The target is ribosome-binding factor A from Gammaproteobacteria.

Target sequence: MAKEYSRTQRIGDQMQRELALLIPREVKDPRLGFITITAVDVSRDIGHAKVFITLMGDFDDEKLALNLEILNDAAGYLRMLLGKSMKLRSVPQLHFHYDASVRRGAELSALIERAVAEDRRHDQGEE

Starting minibinder sequence: QEAANPGEATPEQIEMVARSMAQVALFHRRRGLPNPPDLQAPLQAERFFSPEEREDLARRYERALRELQ

Predicted complex (target, then binder):
């Protein structure tokens, strides 16, 4: 695991760092919220990259869908800029996706806390 | 409208951003991963937040980290 830090993982990590700088600077749509890139998964053939994002702050499904549309519409432009900044001849095609795992983790923690509070009688053996 | 309106964020909006930042940080910490490079970008977002709002955001972020860990 640690000794097999793959080329695709290194490319993905660098893409994450570069996109974090490029998006706020180059994607000038005022409807775009605060985007955080949580992971970049590069395909084995380095032809495609899934760029996972979340929004910071309050958002609904409509705002999320809009932000993903803005980013995916800019994907070709961002790919070109990555090619220049990373000195790559072949940059993966970008596909932006929502990362629900951060929010799901927070929701699970809240559900567990509620369940523990409801079961203070100690008949379940969980504390 | 590329420029935000600094000074117009509500305390609730600032709190929601701070909690989001903390949730992302904790998620990565639990997985043994470094924080995303852009995690603290809102603290430097001079186009969107006044200096006072950024200080409030930082304070709320640190508090949320302690509460959620």
């Amino acid at each position: 695991m640690a000794k097999e830090y793959s080329r695709t993982q290194r490319i993905g990590d660098q893409m994450q760092r570069e996109l974090a700088l490029l998006i706020p600077r180059e994607v000038k749509d005022p409807r775009l919220g605060f985007i955080t890139i949580t992971a970049v998964d590069v395909s084995r053939d380095i032809g495609h990259a899934k760029v996972f994002i979340t929004l910071m702050g309050d958002f609904d499904d409509e705002k999320l869908a809009l932000n993903l549309e803005i980013l995916n519409d800019a994907a070709g432009y961002l790919r070109m800029l990555l090619g220049k900044s990373m000195k790559l001849r072949s940059v993966p095609q970008l596909h932006f996706h929502y990362d629900a795992s951060v929010r799901r983790g927070a929701e699970l923690s809240a559900l567990i806390e509620r369940a523990v509070a409801e079961d203070r009688r100690h008949d379940q053996g969980e504390e | 409208q590329e420029a935000a309106n600094p000074g117009e964020a509500t305390p609730e909006q600032i709190e929601m951003v701070a909690r989001s930042m903390a949730q992302v940080a904790l998620f990565h910490r639990r997985r043994g991963l470094p924080n995303p490079p852009d995690l603290q970008a809102p603290l430097q977002a001079e186009r969107f937040f006044s200096p006072e709002e950024r200080e409030d955001l930082a304070r709320r972020y640190e508090r949320a980290l302690r509460e959620l860990q």

All structures and binding effects described here are computed predictions, not measurements.

## Round 1: His28

Mutating binder histidine 28 to arginine is predicted to diminish binding. His28, in helix 1, rests against Thr38 on a target strand. Arginine is longer and positively charged, which may suit that spot poorly, but the variant has no reliable placement on the target. The starting design remains the parent sequence, the best so far and the basis for further mutations.

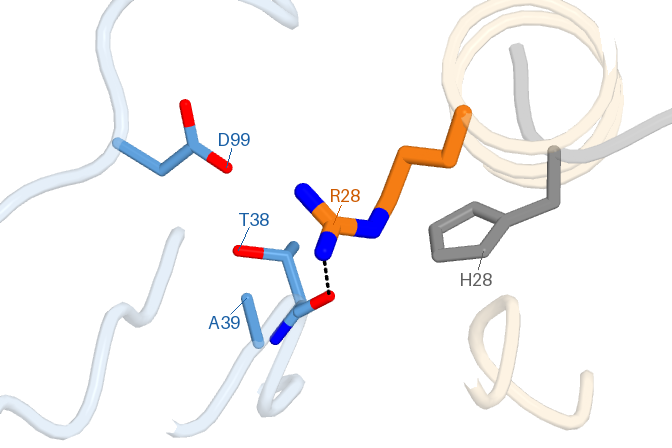
Histidine 28 to arginine near target Thr38, Ala39 and Asp99, with the old side chain gray, the new one orange and target residues blue. Here and below, any dashes link polar atoms that lie close in one sampled model; the text counts only contacts that most of the models share.

## Round 2: Phe48

Changing binder phenylalanine 48 to glycine comes out behind in the prediction. Phe48 lies against target Phe34, and without it the binding mode is uncertain. Glycine removes the aromatic contact and may also loosen helix 2, so phenylalanine stays.

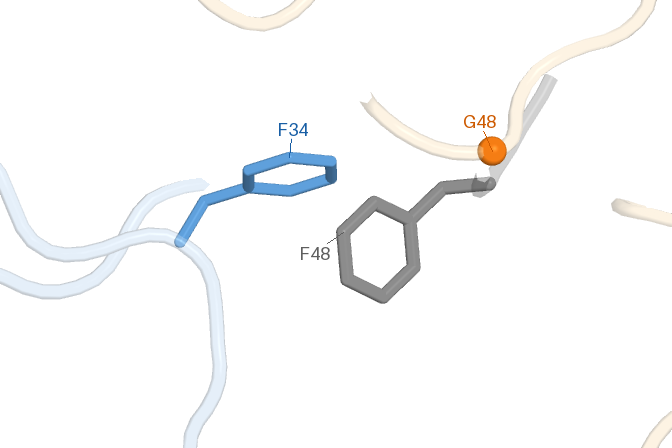
Phenylalanine 48 to glycine, overlaid on the parent's pose beside target Phe34.

## Round 3: Val17

The calculation disfavors binder valine 17 to proline. Val17 only grazes target Met56 and Gly57, yet the variant cannot be placed with confidence. Proline lacks a backbone amide hydrogen and probably distorts helix 1. The parent sequence stands.

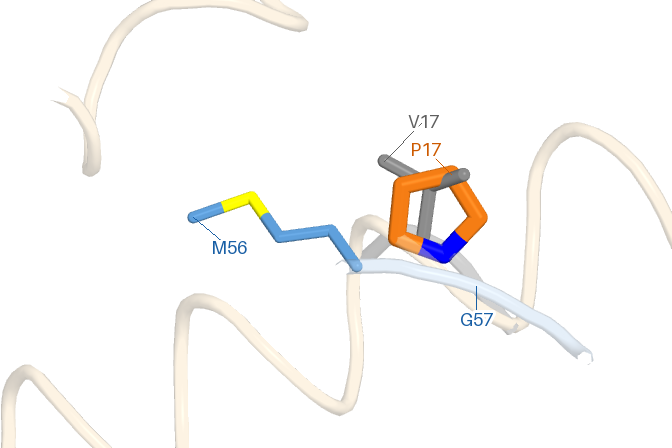
Valine 17 to proline, overlaid on the parent's pose near target Met56 and Gly57.

## Round 4: His28 and Pro42

With histidine 28 to tyrosine and proline 42 to alanine, the binder is predicted to bind worse. His28 originally meets target Thr38, while Pro42 in helix 2 meets target Phe34 and Met56. No dependable complex emerges, and either the larger ring or the loss of proline could be responsible. Neither mutation is kept.

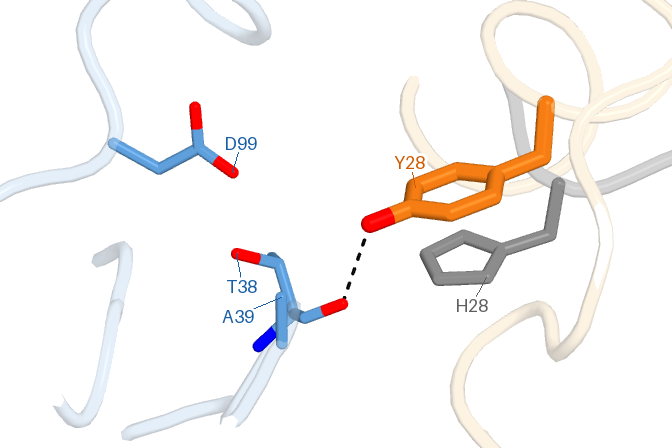
Histidine 28 to tyrosine near target Thr38, Ala39 and Asp99.

## Round 5: Val24 and Leu39

Binder valine 24 to tyrosine, paired with leucine 39 to valine, is predicted to diminish binding. Val24 lightly touches target Thr36, Thr54 and Val102, and Leu39 brushes target Met56. Tyrosine may crowd the interface, and valine favors helices less than leucine does, but the uncertain structure cannot settle the cause. Both are dropped.

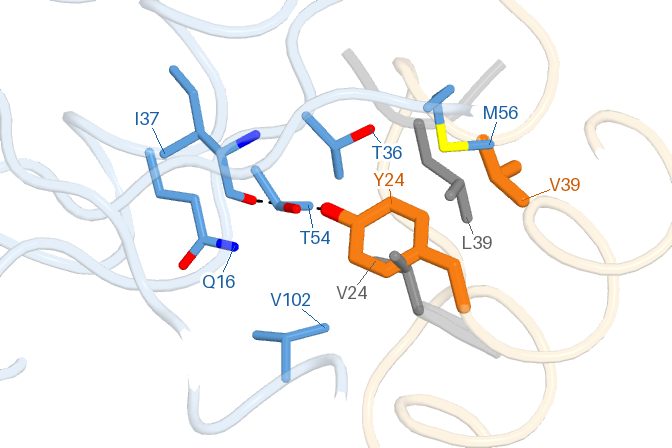
Valine 24 to tyrosine and leucine 39 to valine, with target residues including Thr36, Met56 and Val102.

## Round 6: Glu2 and Ser20

A binder carrying glutamate 2 to arginine and serine 20 to tyrosine is predicted to bind more weakly. Glu2, in a loop, has no lasting target contact. Ser20, in helix 1, sits against target Met56 and hydrogen-bonds to the backbone of target Gly57, a close approach that tyrosine may obstruct. The variant's position is unresolved, and the parent sequence is retained.

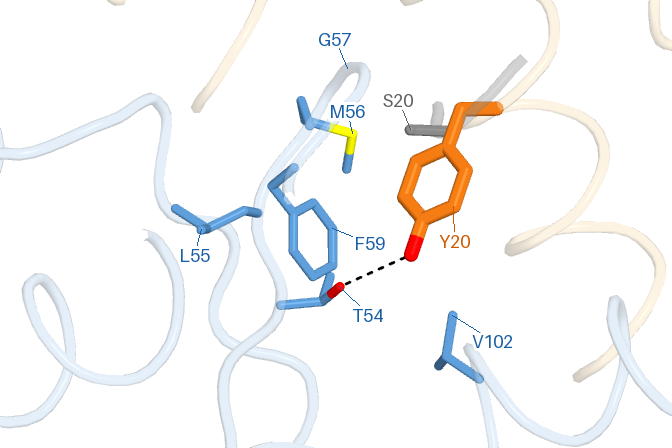
Serine 20 to tyrosine among target residues including Met56, Gly57 and Phe59.

## Round 7: Gln23

Binder glutamine 23 to tryptophan comes out about level in the prediction. Gln23 contacts Ala106 on a target helix, and the broad tryptophan ring also reaches target Gly105 and Ser109. The binder shifts, however: among other changes, its Val17 gains target Phe34 while its Pro36 loses target Thr36. Gains and losses seem to cancel, and glutamine stays.

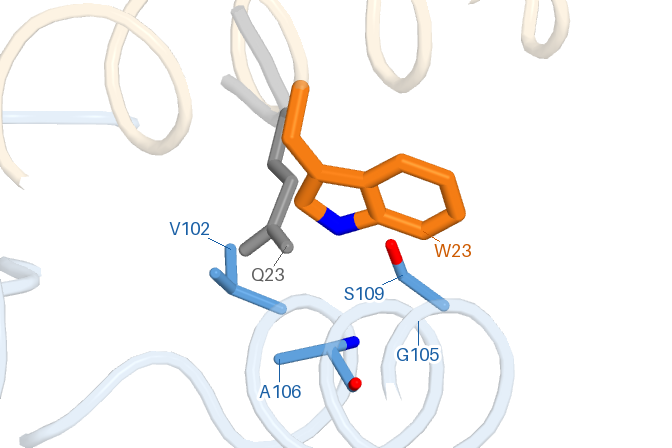
Glutamine 23 to tryptophan beside target Val102, Gly105, Ala106 and Ser109.

## Round 8: Glu2 and Met21

Together, binder glutamate 2 to tyrosine and methionine 21 to tyrosine are disfavored by the calculation. Of the two original residues, only Met21 has a steady partner, target Met56. A rigid ring may fit there less readily than flexible methionine, though there is no trustworthy complex and neither mutation is tested alone. Both are discarded.

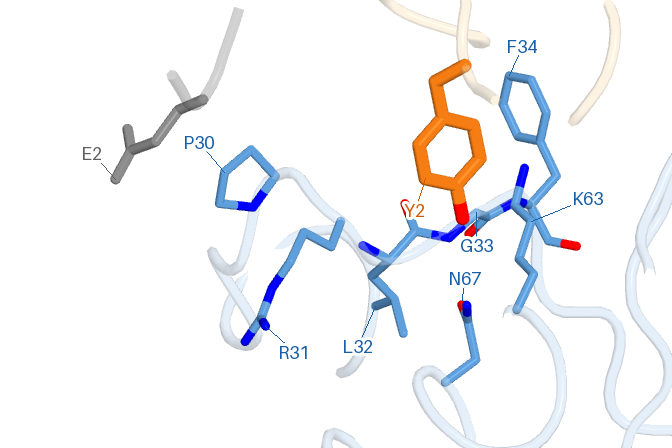
Glutamate 2 to tyrosine, overlaid on the parent's pose near target Pro30, Phe34 and Lys63.

## Round 9: Phe48

Mutating binder phenylalanine 48 to tyrosine is predicted to diminish binding. The ring that meets target Phe34 gains only a hydroxyl, yet the bound arrangement becomes doubtful. Taken with the glycine result, this suggests a preference for a large, fully nonpolar side chain. Phe48 remains.

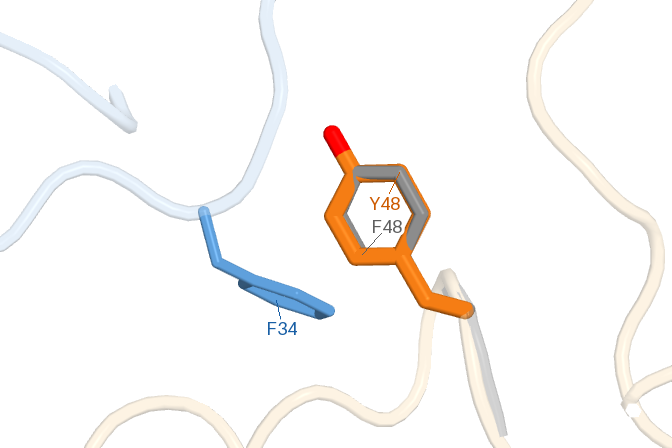
Phenylalanine 48 to tyrosine, overlaid on the parent's pose beside target Phe34.

## Round 10: Met16

With methionine 16 to serine, the binder is predicted to bind far better. Met16, in helix 1, presses against target loop residues Gly57 and Asp58, whereas serine only skims them. A small polar group plausibly suits this acidic spot better than a long hydrophobic one. Binder Arg47 also no longer lies near target Lys28, which may ease repulsion between their positive charges. This variant becomes the parent sequence.

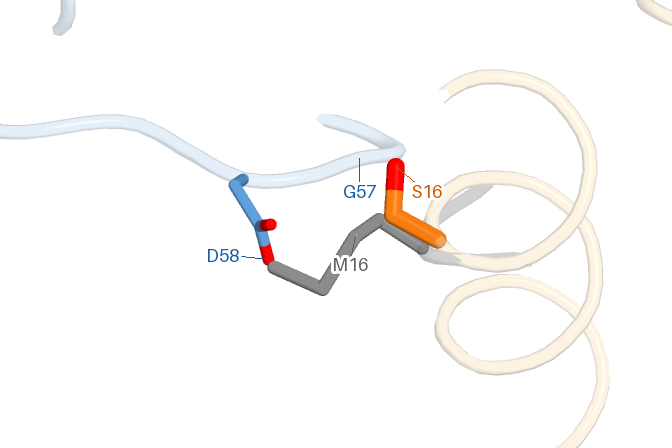
Methionine 16 to serine beside target Gly57 and Asp58.

## Round 11: Asp38 and Leu43

Binder aspartate 38 to arginine plus leucine 43 to glutamate, both in helix 2, comes out behind in the prediction. Asp38 contacts target Ala20 and Thr36 and hydrogen-bonds to the backbone of target Ile37. Arg38 holds none of these contacts. Glu43 gains only a glancing touch on target Leu21, a nonpolar partner for a charged group. Either change could contribute, and neither is kept.

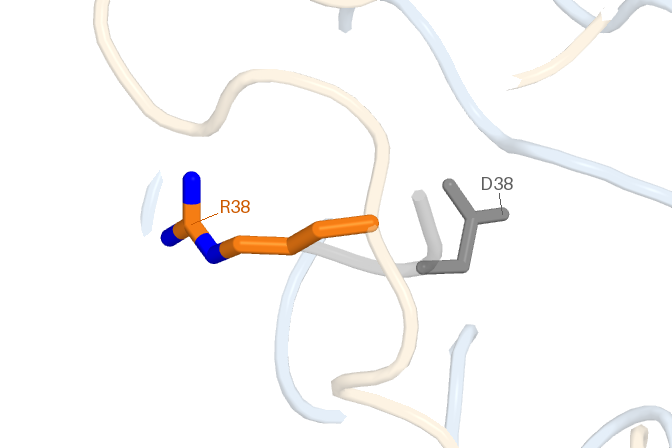
Aspartate 38 to arginine, with the parent overlaid on the new pose and no target residue near enough to draw.

## Round 12: Pro42

Binder proline 42 to phenylalanine is disfavored by the calculation. In the current parent sequence Pro42 has no persistent target contact, and phenylalanine finds none either. New contacts appear elsewhere, including a hydrogen bond from binder Asn35 to target Arg17, so the contacts do not explain the decline. Proline stays.

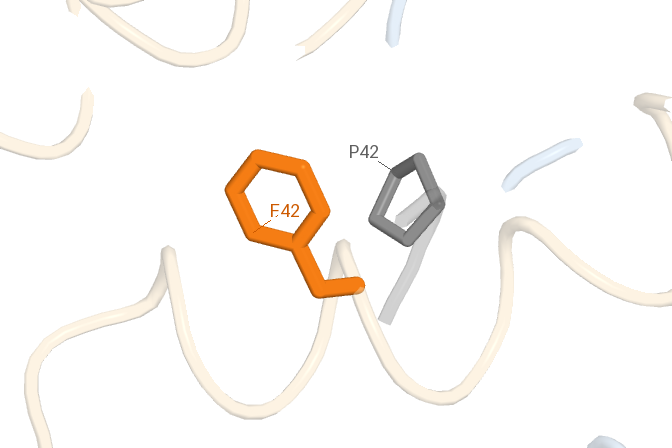
Proline 42 to phenylalanine, with the parent overlaid on the new pose and no target residue within drawing range.

## Round 13: Phe49

Changing binder phenylalanine 49 to tyrosine is predicted to diminish binding sharply. Phe49, in the loop after helix 2, leans on target Phe34, and the variant has no convincing binding mode. As at binder position 48, a hydroxyl may be costly to bury in this aromatic cluster. The parent sequence is unchanged.

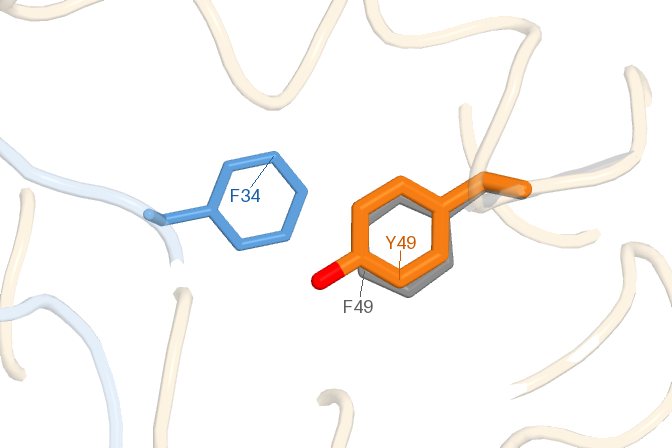
Phenylalanine 49 to tyrosine, overlaid on the parent's pose beside target Phe34.

## Round 14: Met21 and Phe27

The binder with methionine 21 to asparagine and phenylalanine 27 to leucine is predicted to bind far more weakly. Position 21 still meets target Met56, and position 27 still meets target Ser101 and Val102, so lost partners are not the explanation. The smaller side chains may bury less nonpolar surface, but their separate effects are unknown. Both are set aside.

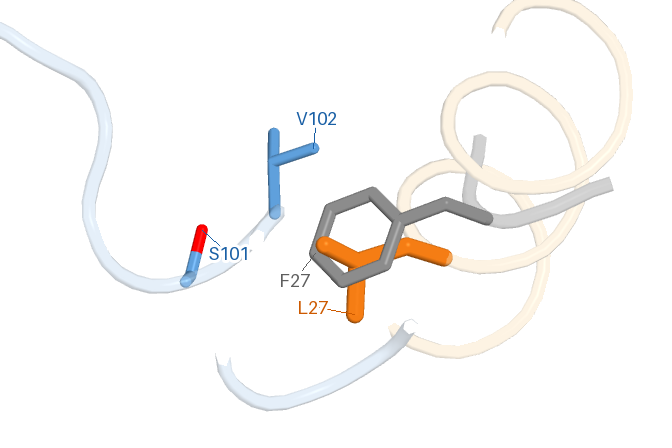
Phenylalanine 27 to leucine beside target Ser101 and Val102.

## Round 15: Ser20

On its own, binder serine 20 to tyrosine comes out far behind in the prediction. Serine's fit against target Met56 and its hydrogen bond to target Gly57 give way to an ill-defined complex, probably because the ring lacks room. This mutation could therefore account for round 6, although the parent sequence differs. Ser20 is retained.

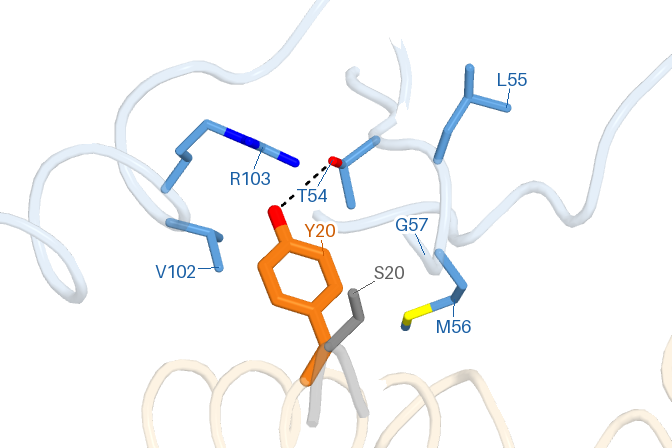
Serine 20 to tyrosine among target residues including Met56, Gly57 and Val102.

## Round 16: Gln1 and Glu2

Binder glutamine 1 to methionine, together with glutamate 2 to leucine, is predicted to boost binding. Met1 settles against target Lys63, which Gln1 only brushes. Leu2 reaches target Phe34, whereas Glu2 has no steady partner. Added nonpolar contact is a likely reason, though neither mutation can take sole credit. Both enter the parent sequence.

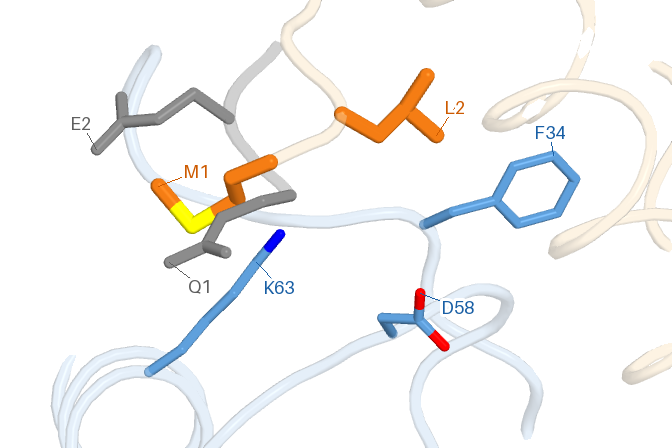
Glutamine 1 to methionine and glutamate 2 to leucine near target Phe34, Asp58 and Lys63.

## Round 17: Pro37

With proline 37 to leucine, the binder is predicted to bind far more tightly. Pro37 scarcely reaches target Gln16, whereas Leu37 lies against Thr36 on a target strand. Further along helix 2, binder Leu39 gains target Arg17, and binder Gln40 meets target Ala20 and hydrogen-bonds to the backbone of target Ile37. Leucine may let this helix seat more closely, outweighing the lost contact between binder His28 and target Thr38. The mutation is kept.

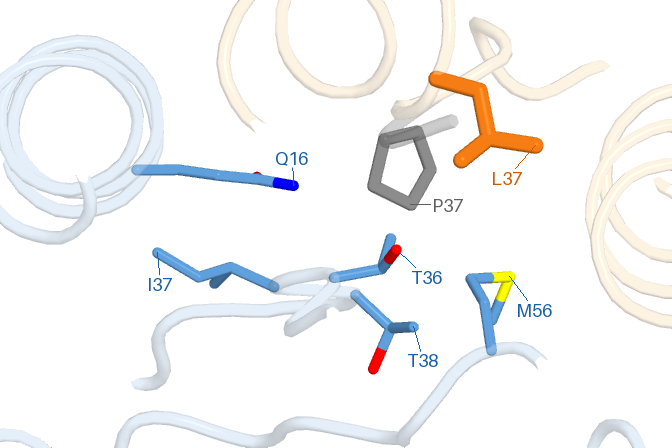
Proline 37 to leucine among target residues including Gln16, Thr36 and Ile37.

## What the target wants

The best design combines Met1, Leu2, Ser16 and Leu37. It has a confidently modelled interface and is predicted to bind far better than the start.

Final sequence: MLAANPGEATPEQIESVARSMAQVALFHRRRGLPNPLDLQAPLQAERFFSPEEREDLARRYERALRELQ

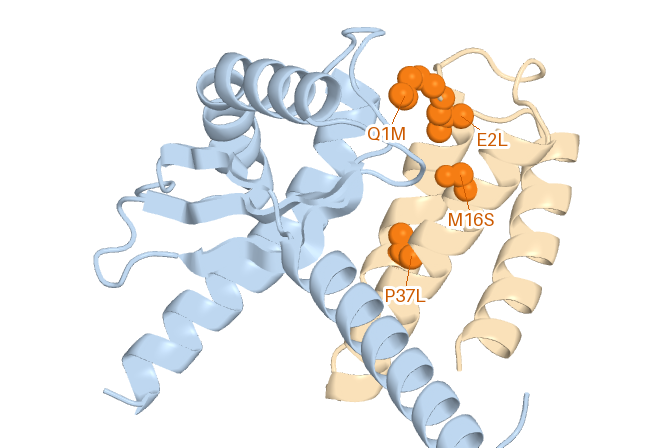
The final complex, with the target pale blue, the binder pale orange and side chains that differ from the start as orange spheres.

The predictions favor nonpolar cover over target Phe34, supplied by binder Leu2, Val17, Phe48 and Phe49, and over target Met56 and Val102, supplied by binder Val17, Met21, Val24 and Phe27. Beside target Gly57 and Asp58 they favor small polar side chains: in the final model, binder Ser20 and Ser16 hydrogen-bond to those residues, respectively. Along helix 2 they favor leucine at position 37 against target Thr36, while the polar binder residues Gln40, Gln44 and Arg47 hydrogen-bond to the target backbone.

The calculations argue against bulk at binder positions 16 and 20, proline at 17 or 37, glycine at 48, tyrosine at 48 or 49, and shrinking positions 21 and 27 together.